Scientist: The target is the formate hydrogenlyase regulator HycA, from Enterobacteriaceae.

Target sequence: MTISELSVKAEFIADRHRRLQSQWHTYCNTLVQAITLSKYKLHHAISCEPEEGLSFYLFDHFIIRVVQAPDFNCHTIHYRLETRDGKESALIASAELDHKGMLDGQIANQDRPAVLEHYLSKIGKIYDCLYEAIEKDRPLEIADFAPDCAGLVLA

Starting binder: MKEIEVSVESIKEFIEALEEFRKKIKKSKSKMKLTIDFNGQIYLFSSQSTHFDYIYDSFKELENQ

Predicted starting complex, target first:
């Protein structure tokens, strides 16, 4: 009776964890495919090496990291901007991905066009900041990318 | 560690490069890296990442459509 109840709970927990991780992998694959098949040039160098997500290298200086939040059963995806030397980082945006595969409650995470558009909406500010700084011949710091973000994280 | 670099111009060639790397991974336990230049877009893959198999499978599925 007690062991039987524990077993039911353990199977539920394991199933939800497996489903969430499966949706995370689907999201990563969908995003990589969407960028690869897109006619738009984002100038991403795409690394699929990190076990914890995707890394997109920008202009030999920055890295966009797309990572699943490390807490158990956390639905949050983080979009972080880092310098390649690892000295600076900032949280640019977040999204939710549930065990059913719904991205921010509205997008199926296997829908390549929608996933791409969603990704661009999350990281588009990086390009806005880079464009403005270069147009004005000004150097950039990580803080320039997230002026509205109280969650700036410096390593 | 073996490093493999290829340049490809089509999605078919891209998928073929992934397939060849997958075959090499199966034949060797050595750490290997694949760099693909797909029309100026760079891709970095490692033989030690389980993530490679998921990406390979997803592109193979796309090819079969």

All structures and binding outcomes here come from computation, not measurement.

The first variant makes the binder edits S46K, H51W and Y54H. What happens?

Colleague: Ser46 is in the binder's third strand, and His51 and Tyr54 are in its second helix. Their contacts are unknown because the starting design has no reliable placement on the target. Computed binding stays about the same. The variant cannot be placed either, so the start remains the incumbent, our best design so far.

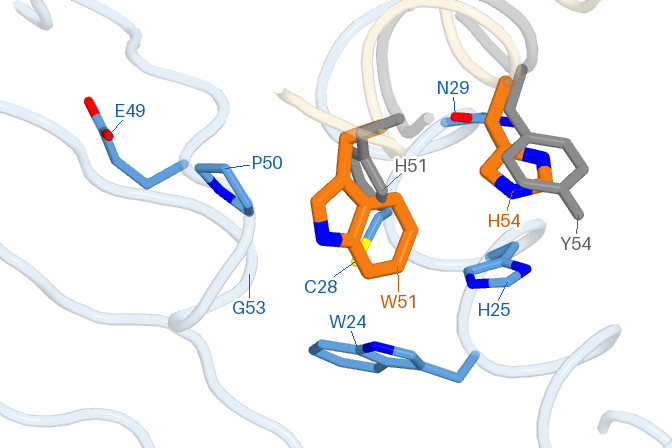
H51W and Y54H, with old side chains gray, new ones orange, and target residues including Cys28, Asn29 and Glu49 blue. Only one of the repeated predictions is pictured each time, with dashes for its possible hydrogen bonds; the text goes by what most predictions agree on, which may be fewer bonds.

Scientist: What about H51S, Y54F and S58V, all in that helix and again without known contacts?

Colleague: Computed binding goes up sharply, making this the incumbent. Ser51 hydrogen-bonds to the backbone of target Cys48 and Glu49. Phe54 lies against target Cys28, Asn29, Val32 and Leu54, while Val58 meets Asn29 and Val32. A less polar helix face probably suits this partly hydrophobic patch, though no single edit can take the credit.

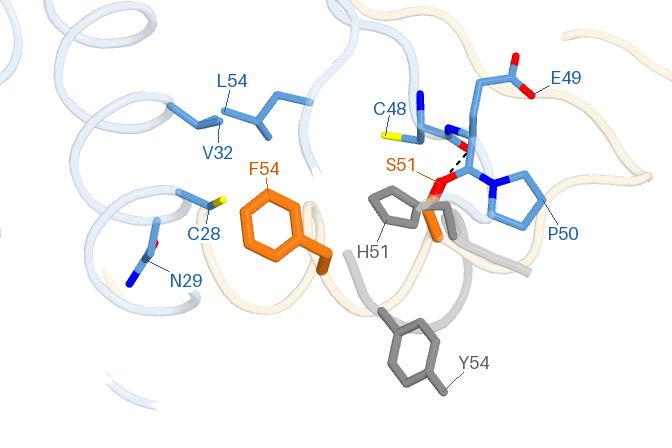
Y54F and H51S in overlaid binders, with target Cys28, Asn29, Val32, Cys48 and Glu49.

Scientist: How does the combination of Y43I, S51H and V58Y fare?

Colleague: Binder Tyr43, in the third strand, hydrogen-bonds to target Thr36 and touches Ile46, while Ser51 and Val58 make the helix contacts just described. The variant is predicted to bind far worse. It has no dependable pose, perhaps because larger side chains crowd the helix face just as the strand loses its tyrosine.

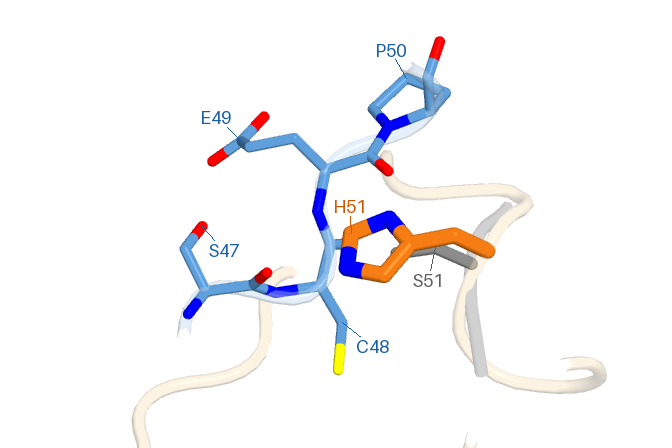
S51H in overlaid binders, with target Ser47, Cys48, Glu49 and Pro50.

Scientist: And Y43M with V58L, changing the same partners of target Thr36 and Ile46, and of Asn29 and Val32?

Colleague: That underperforms badly in silico, and its placement is uncertain. Methionine cannot supply tyrosine's hydroxyl, and leucine reaches farther than valine, so staying hydrophobic may not be enough.

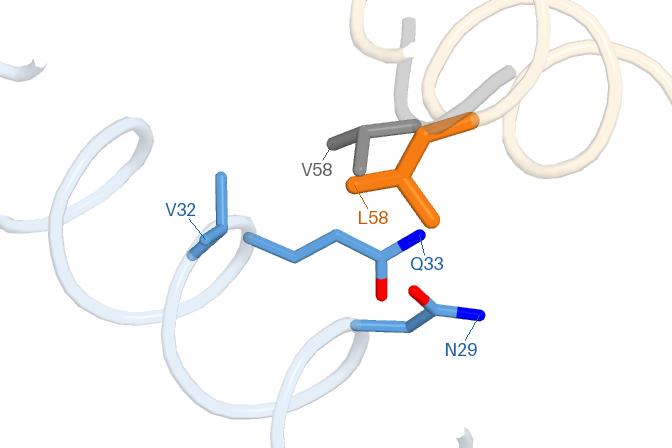
V58L beside target Asn29, Val32 and Gln33.

Scientist: Suppose the helix takes V58K and F59L.

Colleague: Val58 rests on target Asn29 and Val32, and the binder's neighbouring Phe59 on target Thr36. Computed binding goes down steeply, with no trustworthy pose left. Burying a lysine's charge could be costly, and leucine may not replace the ring's broad surface.

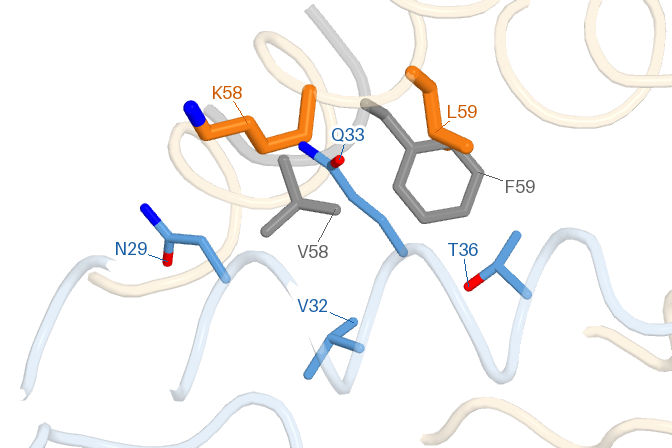
V58K and F59L with target Asn29, Val32, Gln33 and Thr36.

Scientist: What do F38M, Y43F and E61Q do together?

Colleague: Phe38, in the binder's second strand, touches target Thr36, the hydrogen-bond partner of binder Tyr43. Glu61, on the binder helix, hydrogen-bonds to target Asn29 and Gln33. The modelled interface deteriorates. Gln61 keeps both bonds, but Met38 only grazes Thr36, and Phe43 touches target Thr36 and Ile46 without a hydroxyl to offer. A looser hold around Thr36 is the likely cost.

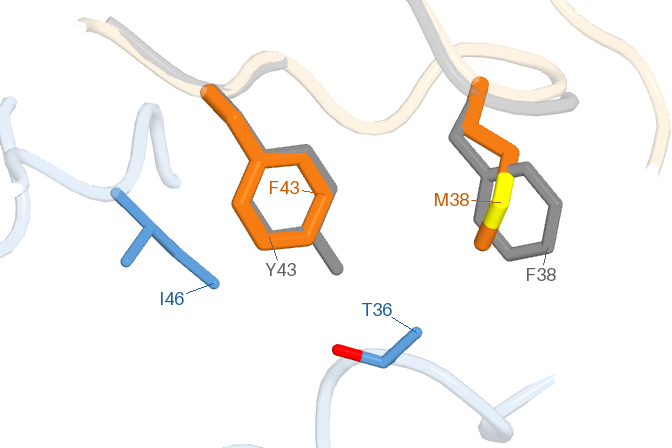
Y43F and F38M near target Thr36 and Ile46.

Scientist: Take Y43A, L44M and F54M. What do those positions contact?

Colleague: Binder Leu44 touches target Ala45 and Tyr57 and pairs its backbone with Ile46 and Cys48. Tyr43 holds target Thr36 and Ile46, and Phe54 covers the patch around target Cys28. The variant is predicted to bind much worse and cannot be placed reliably. Removing two aromatic rings plausibly strips away too much packing surface.

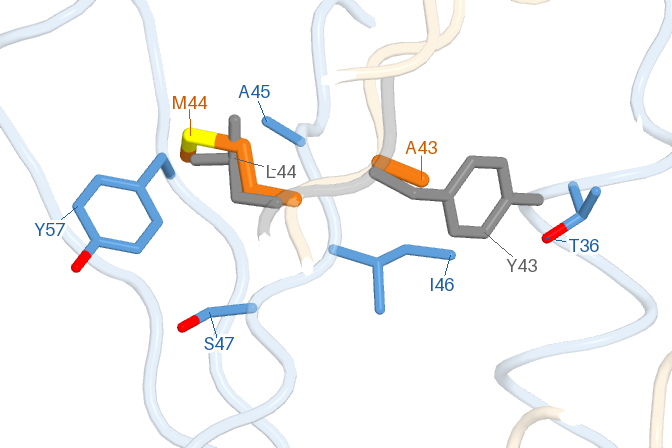
L44M and Y43A with target Thr36, Ala45, Ile46 and Tyr57.

Scientist: How about Q48T and I55F?

Colleague: Gln48 sits in a binder loop without a consistent target contact, and Ile55, on the helix, touches only target Cys48. This variant outperforms the incumbent in silico and replaces it. Phe55 spans target Val32, Ile46, Ser47 and Cys48, while Thr48 still has no regular partner. Binder Gln41 gains a hydrogen bond to target His44, though Ser51 loses its bond to target Cys48. The ring probably fills space between the target's helix and strand, but the loop edit could contribute too.

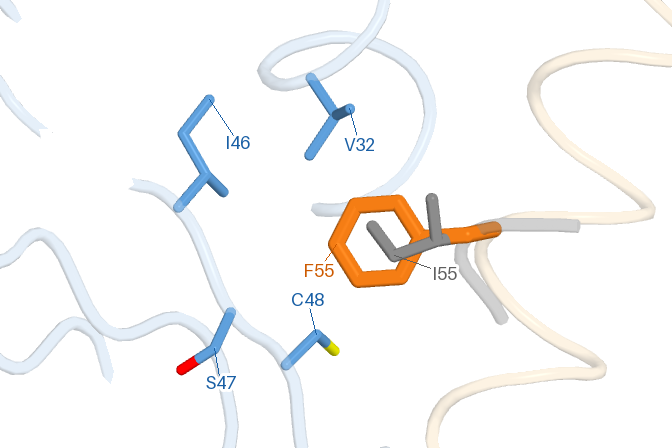
I55F among target Val32, Ile46, Ser47 and Cys48.

Scientist: On that background, what comes of L44M, F54L and V58A?

Colleague: Leu44 meets target Ala45 and Tyr57. Phe54 covers target Cys28, Asn29, Val32, Cys48 and Leu54, and Val58 contacts target Asn29 and Gln33. The modelled interface deteriorates greatly. Met44 adds contact with target Ser47 and Ala58 keeps valine's partners, but binder Leu54 reaches only Asn29. Losing the ring there looks like the main cost.

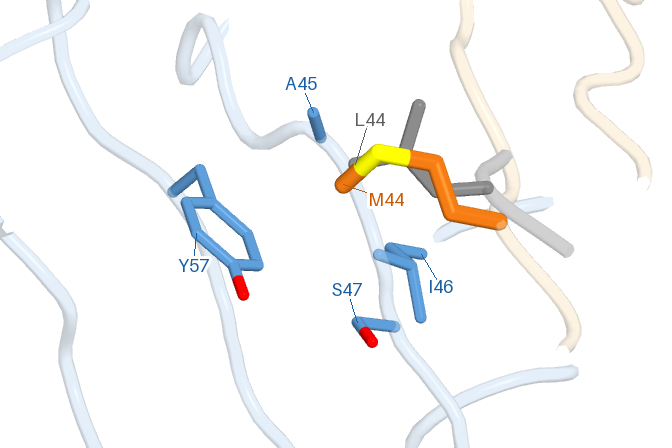
L44M alongside target Ala45, Ile46, Ser47 and Tyr57.

Scientist: And F55Q with F59H?

Colleague: Phe55 bridges target Val32 and the stretch from Ile46 to Cys48, and Phe59 leans on target Thr36. Computed binding goes down a long way, and no clear pose emerges. Polar replacements presumably pay a price for shedding water against this largely nonpolar surface.

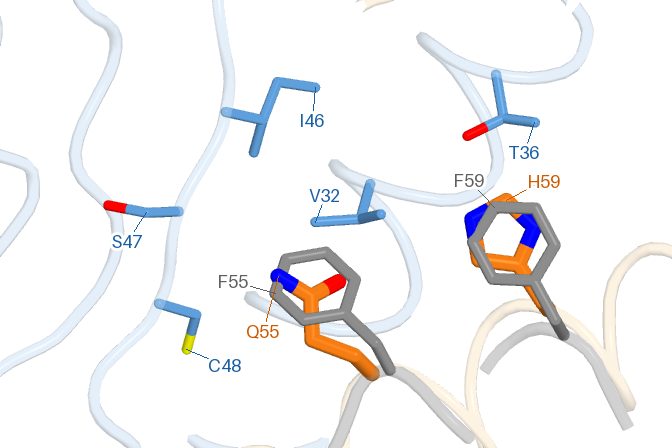
F55Q and F59H in overlaid binders, with target Val32, Thr36, Ile46 and Cys48.

Scientist: What is the effect of S51I and E61Q?

Colleague: Ser51 touches target Cys48, and Glu61 hydrogen-bonds to target Asn29 and Gln33. The variant is predicted to bind worse. Ile51 spreads across target Cys48, Glu49 and Pro50, while Gln61 keeps only the Gln33 bond. The target loop's exposed backbone may prefer a small polar neighbour despite the added contact, or the missing Asn29 bond may matter.

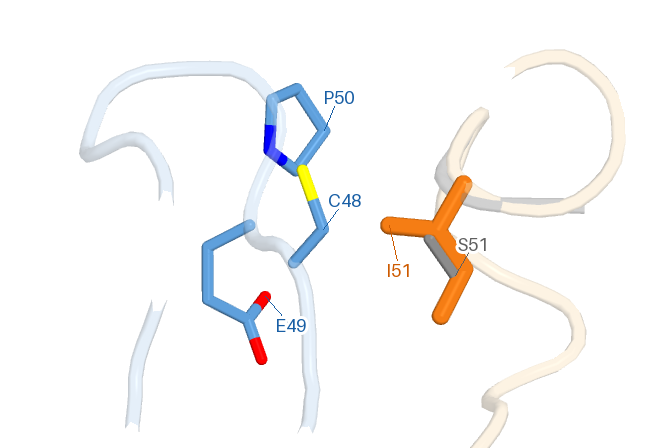
S51I next to target Cys48, Glu49 and Pro50.

Scientist: What if the edits are S51W and V58Y?

Colleague: Ser51 adjoins target Cys48, while Val58 touches target Asn29 and bonds through its backbone to Gln33. This underperforms by a wide margin in silico. With no credible pose I can only infer that the bulky rings keep the helix from seating.

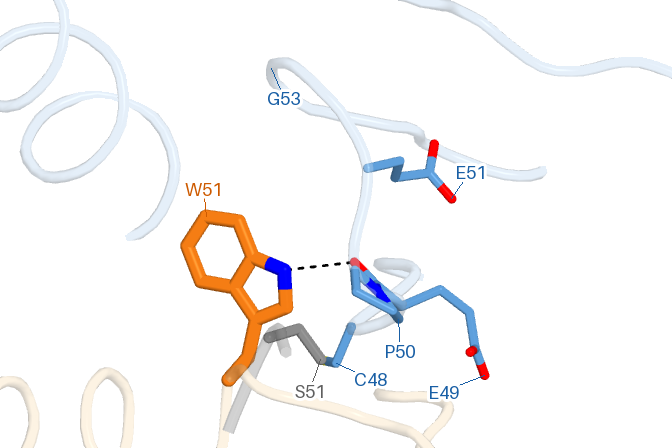
S51W with target Cys48, Glu49, Pro50, Glu51 and Gly53.

Scientist: Consider F38Y, Q41Y and V58I.

Colleague: Phe38 touches target Thr36, and Val58 contacts target Asn29 and Gln33. Gln41, in the binder's third strand, hydrogen-bonds to target His44 and rests on Ile46. Computed binding goes down heavily. Yet Tyr38 keeps its contact, Ile58 adds target Val32, and Tyr41 meets target Ile35, His44 and Ile46, trading the His44 bonds for one to the backbone of Tyr40. These contacts do not explain so large a drop.

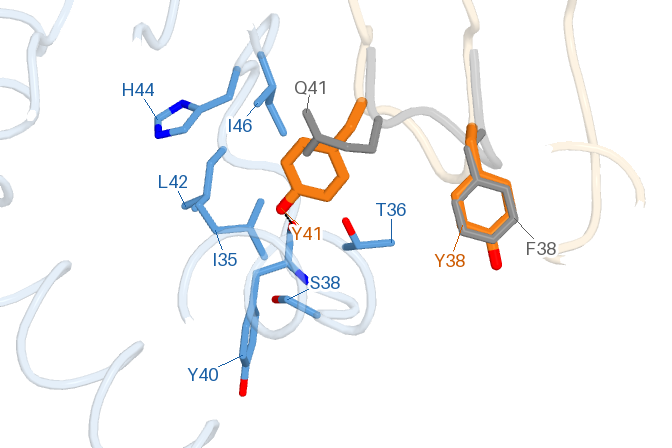
Q41Y and F38Y with target Ile35, Thr36, Tyr40, His44 and Ile46.

Scientist: How does L44F do alongside E61Q?

Colleague: Leu44 lies on target Ala45 and Tyr57, its backbone paired with Ile46, and Glu61 bonds to target Asn29 and Gln33. The modelled interface improves, and this becomes the incumbent. Phe44 lies against target Ser47 and Tyr57 and pairs with the backbone of both Ile46 and Cys48. Binder Tyr43, Phe45 and Ser46 gain contacts, although Gln41 and Phe54 lose some. Gln61 keeps both bonds. Better seating of the strand seems the likelier cause, since E61Q also appears in variants that underperform, but neither edit is isolated.

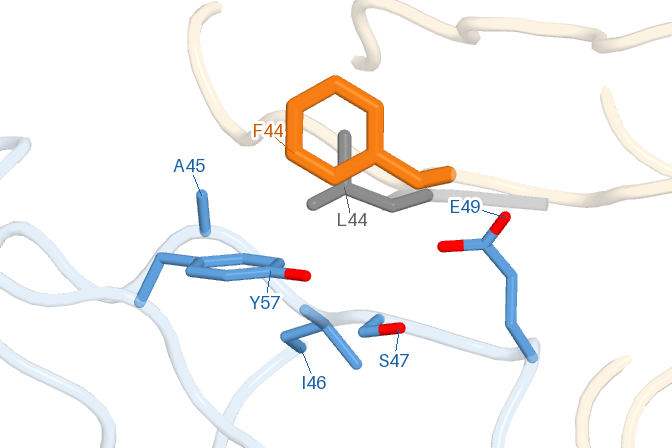
L44F with target Ala45, Ile46, Ser47, Glu49 and Tyr57.

Scientist: From there, what about I42T and F59M?

Colleague: Binder Ile42 touches target Ala45 and pairs with the backbone of Ile46. Phe59 now reaches target Val32, Thr36 and Cys48. The variant is predicted to bind far worse. Thr42 preserves the strand contacts, whereas Met59 merely brushes Thr36. That points toward the missing ring, though threonine's polarity may also count.

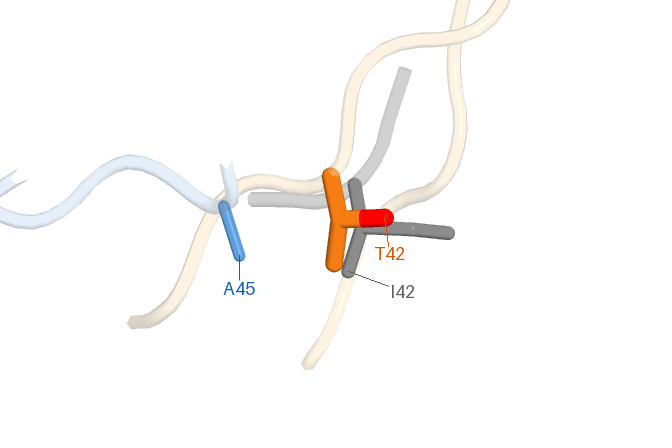
I42T beside target Ala45.

Scientist: And Q41L paired with Q65E?

Colleague: Gln41 hydrogen-bonds to the backbone of target His44, and Gln65, at the binder's C-terminus, to target Arg112. Computed binding is essentially unchanged, so the incumbent stays. Leu41 instead nestles against target Ile35 and Ile46, Glu65 forms a salt bridge with Arg112, and binder Phe59 loses touch with target Cys48. Gains and losses may cancel, and a salt bridge at a chain end often adds little.

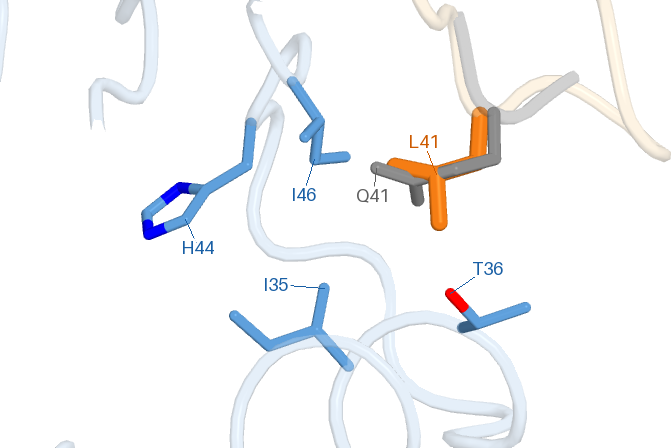
Q41L near target Ile35, Thr36, His44 and Ile46.

Scientist: What happens with F44Y, F55M and V58L?

Colleague: In the incumbent, Phe44 touches target Ser47 and Tyr57, Phe55 touches target Cys48 and Leu54, and Val58 meets target Asn29, Val32 and Gln33. The modelled interface deteriorates severely. Tyr44 loses the backbone bond to Cys48, Met55 reaches only Val32, and binder Phe59 slips off Val32 and Cys48. Leu58 retains valine's partners, so the damage seems to centre on target Cys48.

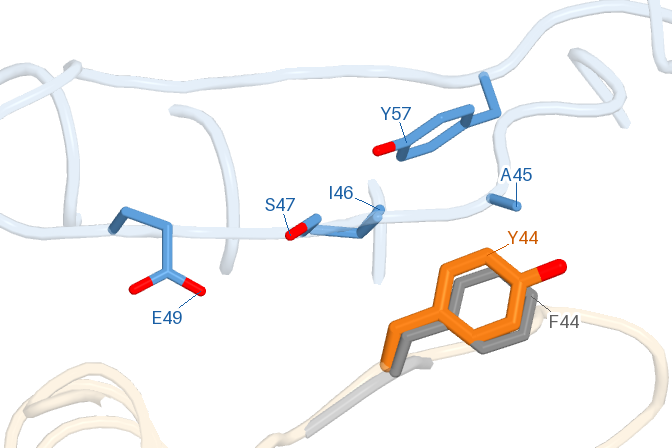
F44Y with target Ala45, Ile46, Ser47 and Tyr57.

Scientist: How do F45Q and F59I compare with the incumbent?

Colleague: Both binder rings touch target Cys48, Phe45 from the strand and Phe59 from the helix, and the latter also covers target Val32 and Thr36. In silico, the variant underperforms greatly. Gln45 has no lasting contact, Ile59 keeps only Thr36, and binder Phe44 loses its backbone bond to Cys48. The rings may help hold strand and helix together against the target.

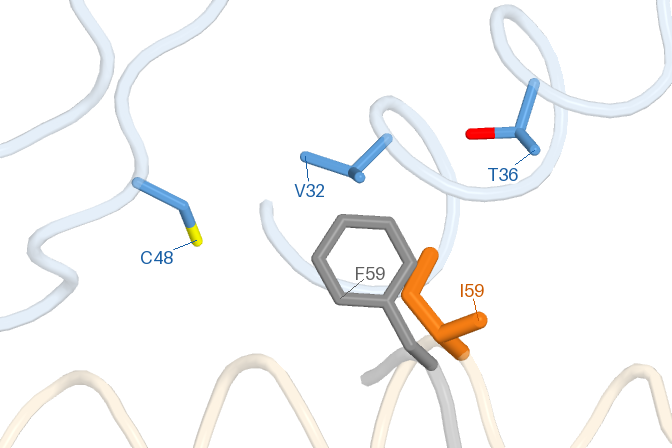
F59I with target Val32, Thr36 and Cys48.

Scientist: What about Q41A and L62F?

Colleague: Gln41 bonds to the backbone of target His44, and Leu62, late in the binder helix, sits against target Gln33 and Leu37. Computed binding goes down drastically, and the pose becomes uncertain. The Q41L variant gives up the same bond without a net penalty, so I suspect crowding by Phe62, or alanine's lack of compensating packing.

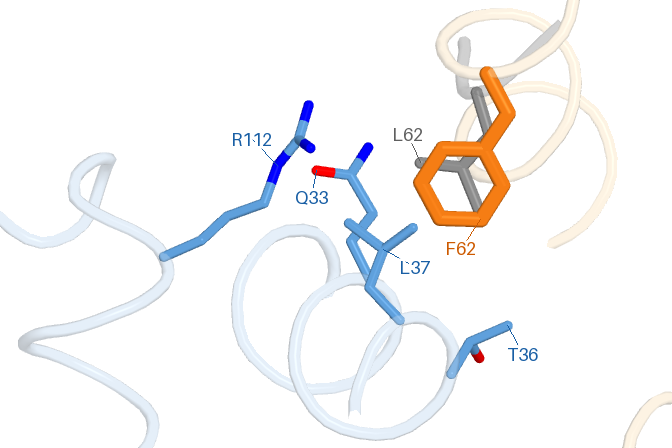
L62F near target Gln33, Thr36, Leu37 and Arg112.

Scientist: Which design comes out best overall?

Colleague: The incumbent carrying L44F, Q48T, H51S, Y54F, I55F, S58V and E61Q. It is predicted to bind far better than the start, with a confidently modelled interface.

Its sequence is: MKEIEVSVESIKEFIEALEEFRKKIKKSKSKMKLTIDFNGQIYFFSSTSTSFDFFYDVFKQLENQ

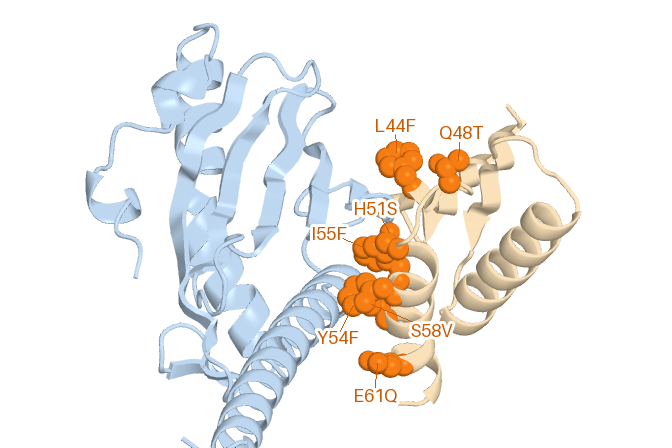
The final complex, with the target pale blue, the binder pale orange and side chains that differ from the start as orange spheres.

Scientist: So what does this target want from a binder?

Colleague: The predictions favor a strand and a helix working together. On the strand, binder Ile42 and Phe44 pair with the target backbone at Ile46 and Cys48. Phenylalanine at 44 also covers target Ser47 and Tyr57, and Phe45 meets target Cys48. Tyrosine at 43 offers a hydrogen bond to target Thr36, with binder Phe38 packed alongside.

On the helix, they favor a small polar serine at 51, facing the target backbone from Cys48 to Pro50, and phenylalanines at 54, 55 and 59, covering the surface around target Cys28, Val32, Thr36, Cys48 and Leu54. Compact valine at 58 and leucine at 62 fit against the target helix. Position 61 can hydrogen-bond to target Asn29 and Gln33 as either glutamine or glutamate, and the binder tolerates Leu41 and Glu65 together.

The predictions argue against bulk at binder position 51, departures from valine at 58, trading the interface rings for aliphatic or polar side chains, and possibly a ring at 62. These preferences are inferred from edits made in groups, and extra contacts alone do not guarantee better computed binding.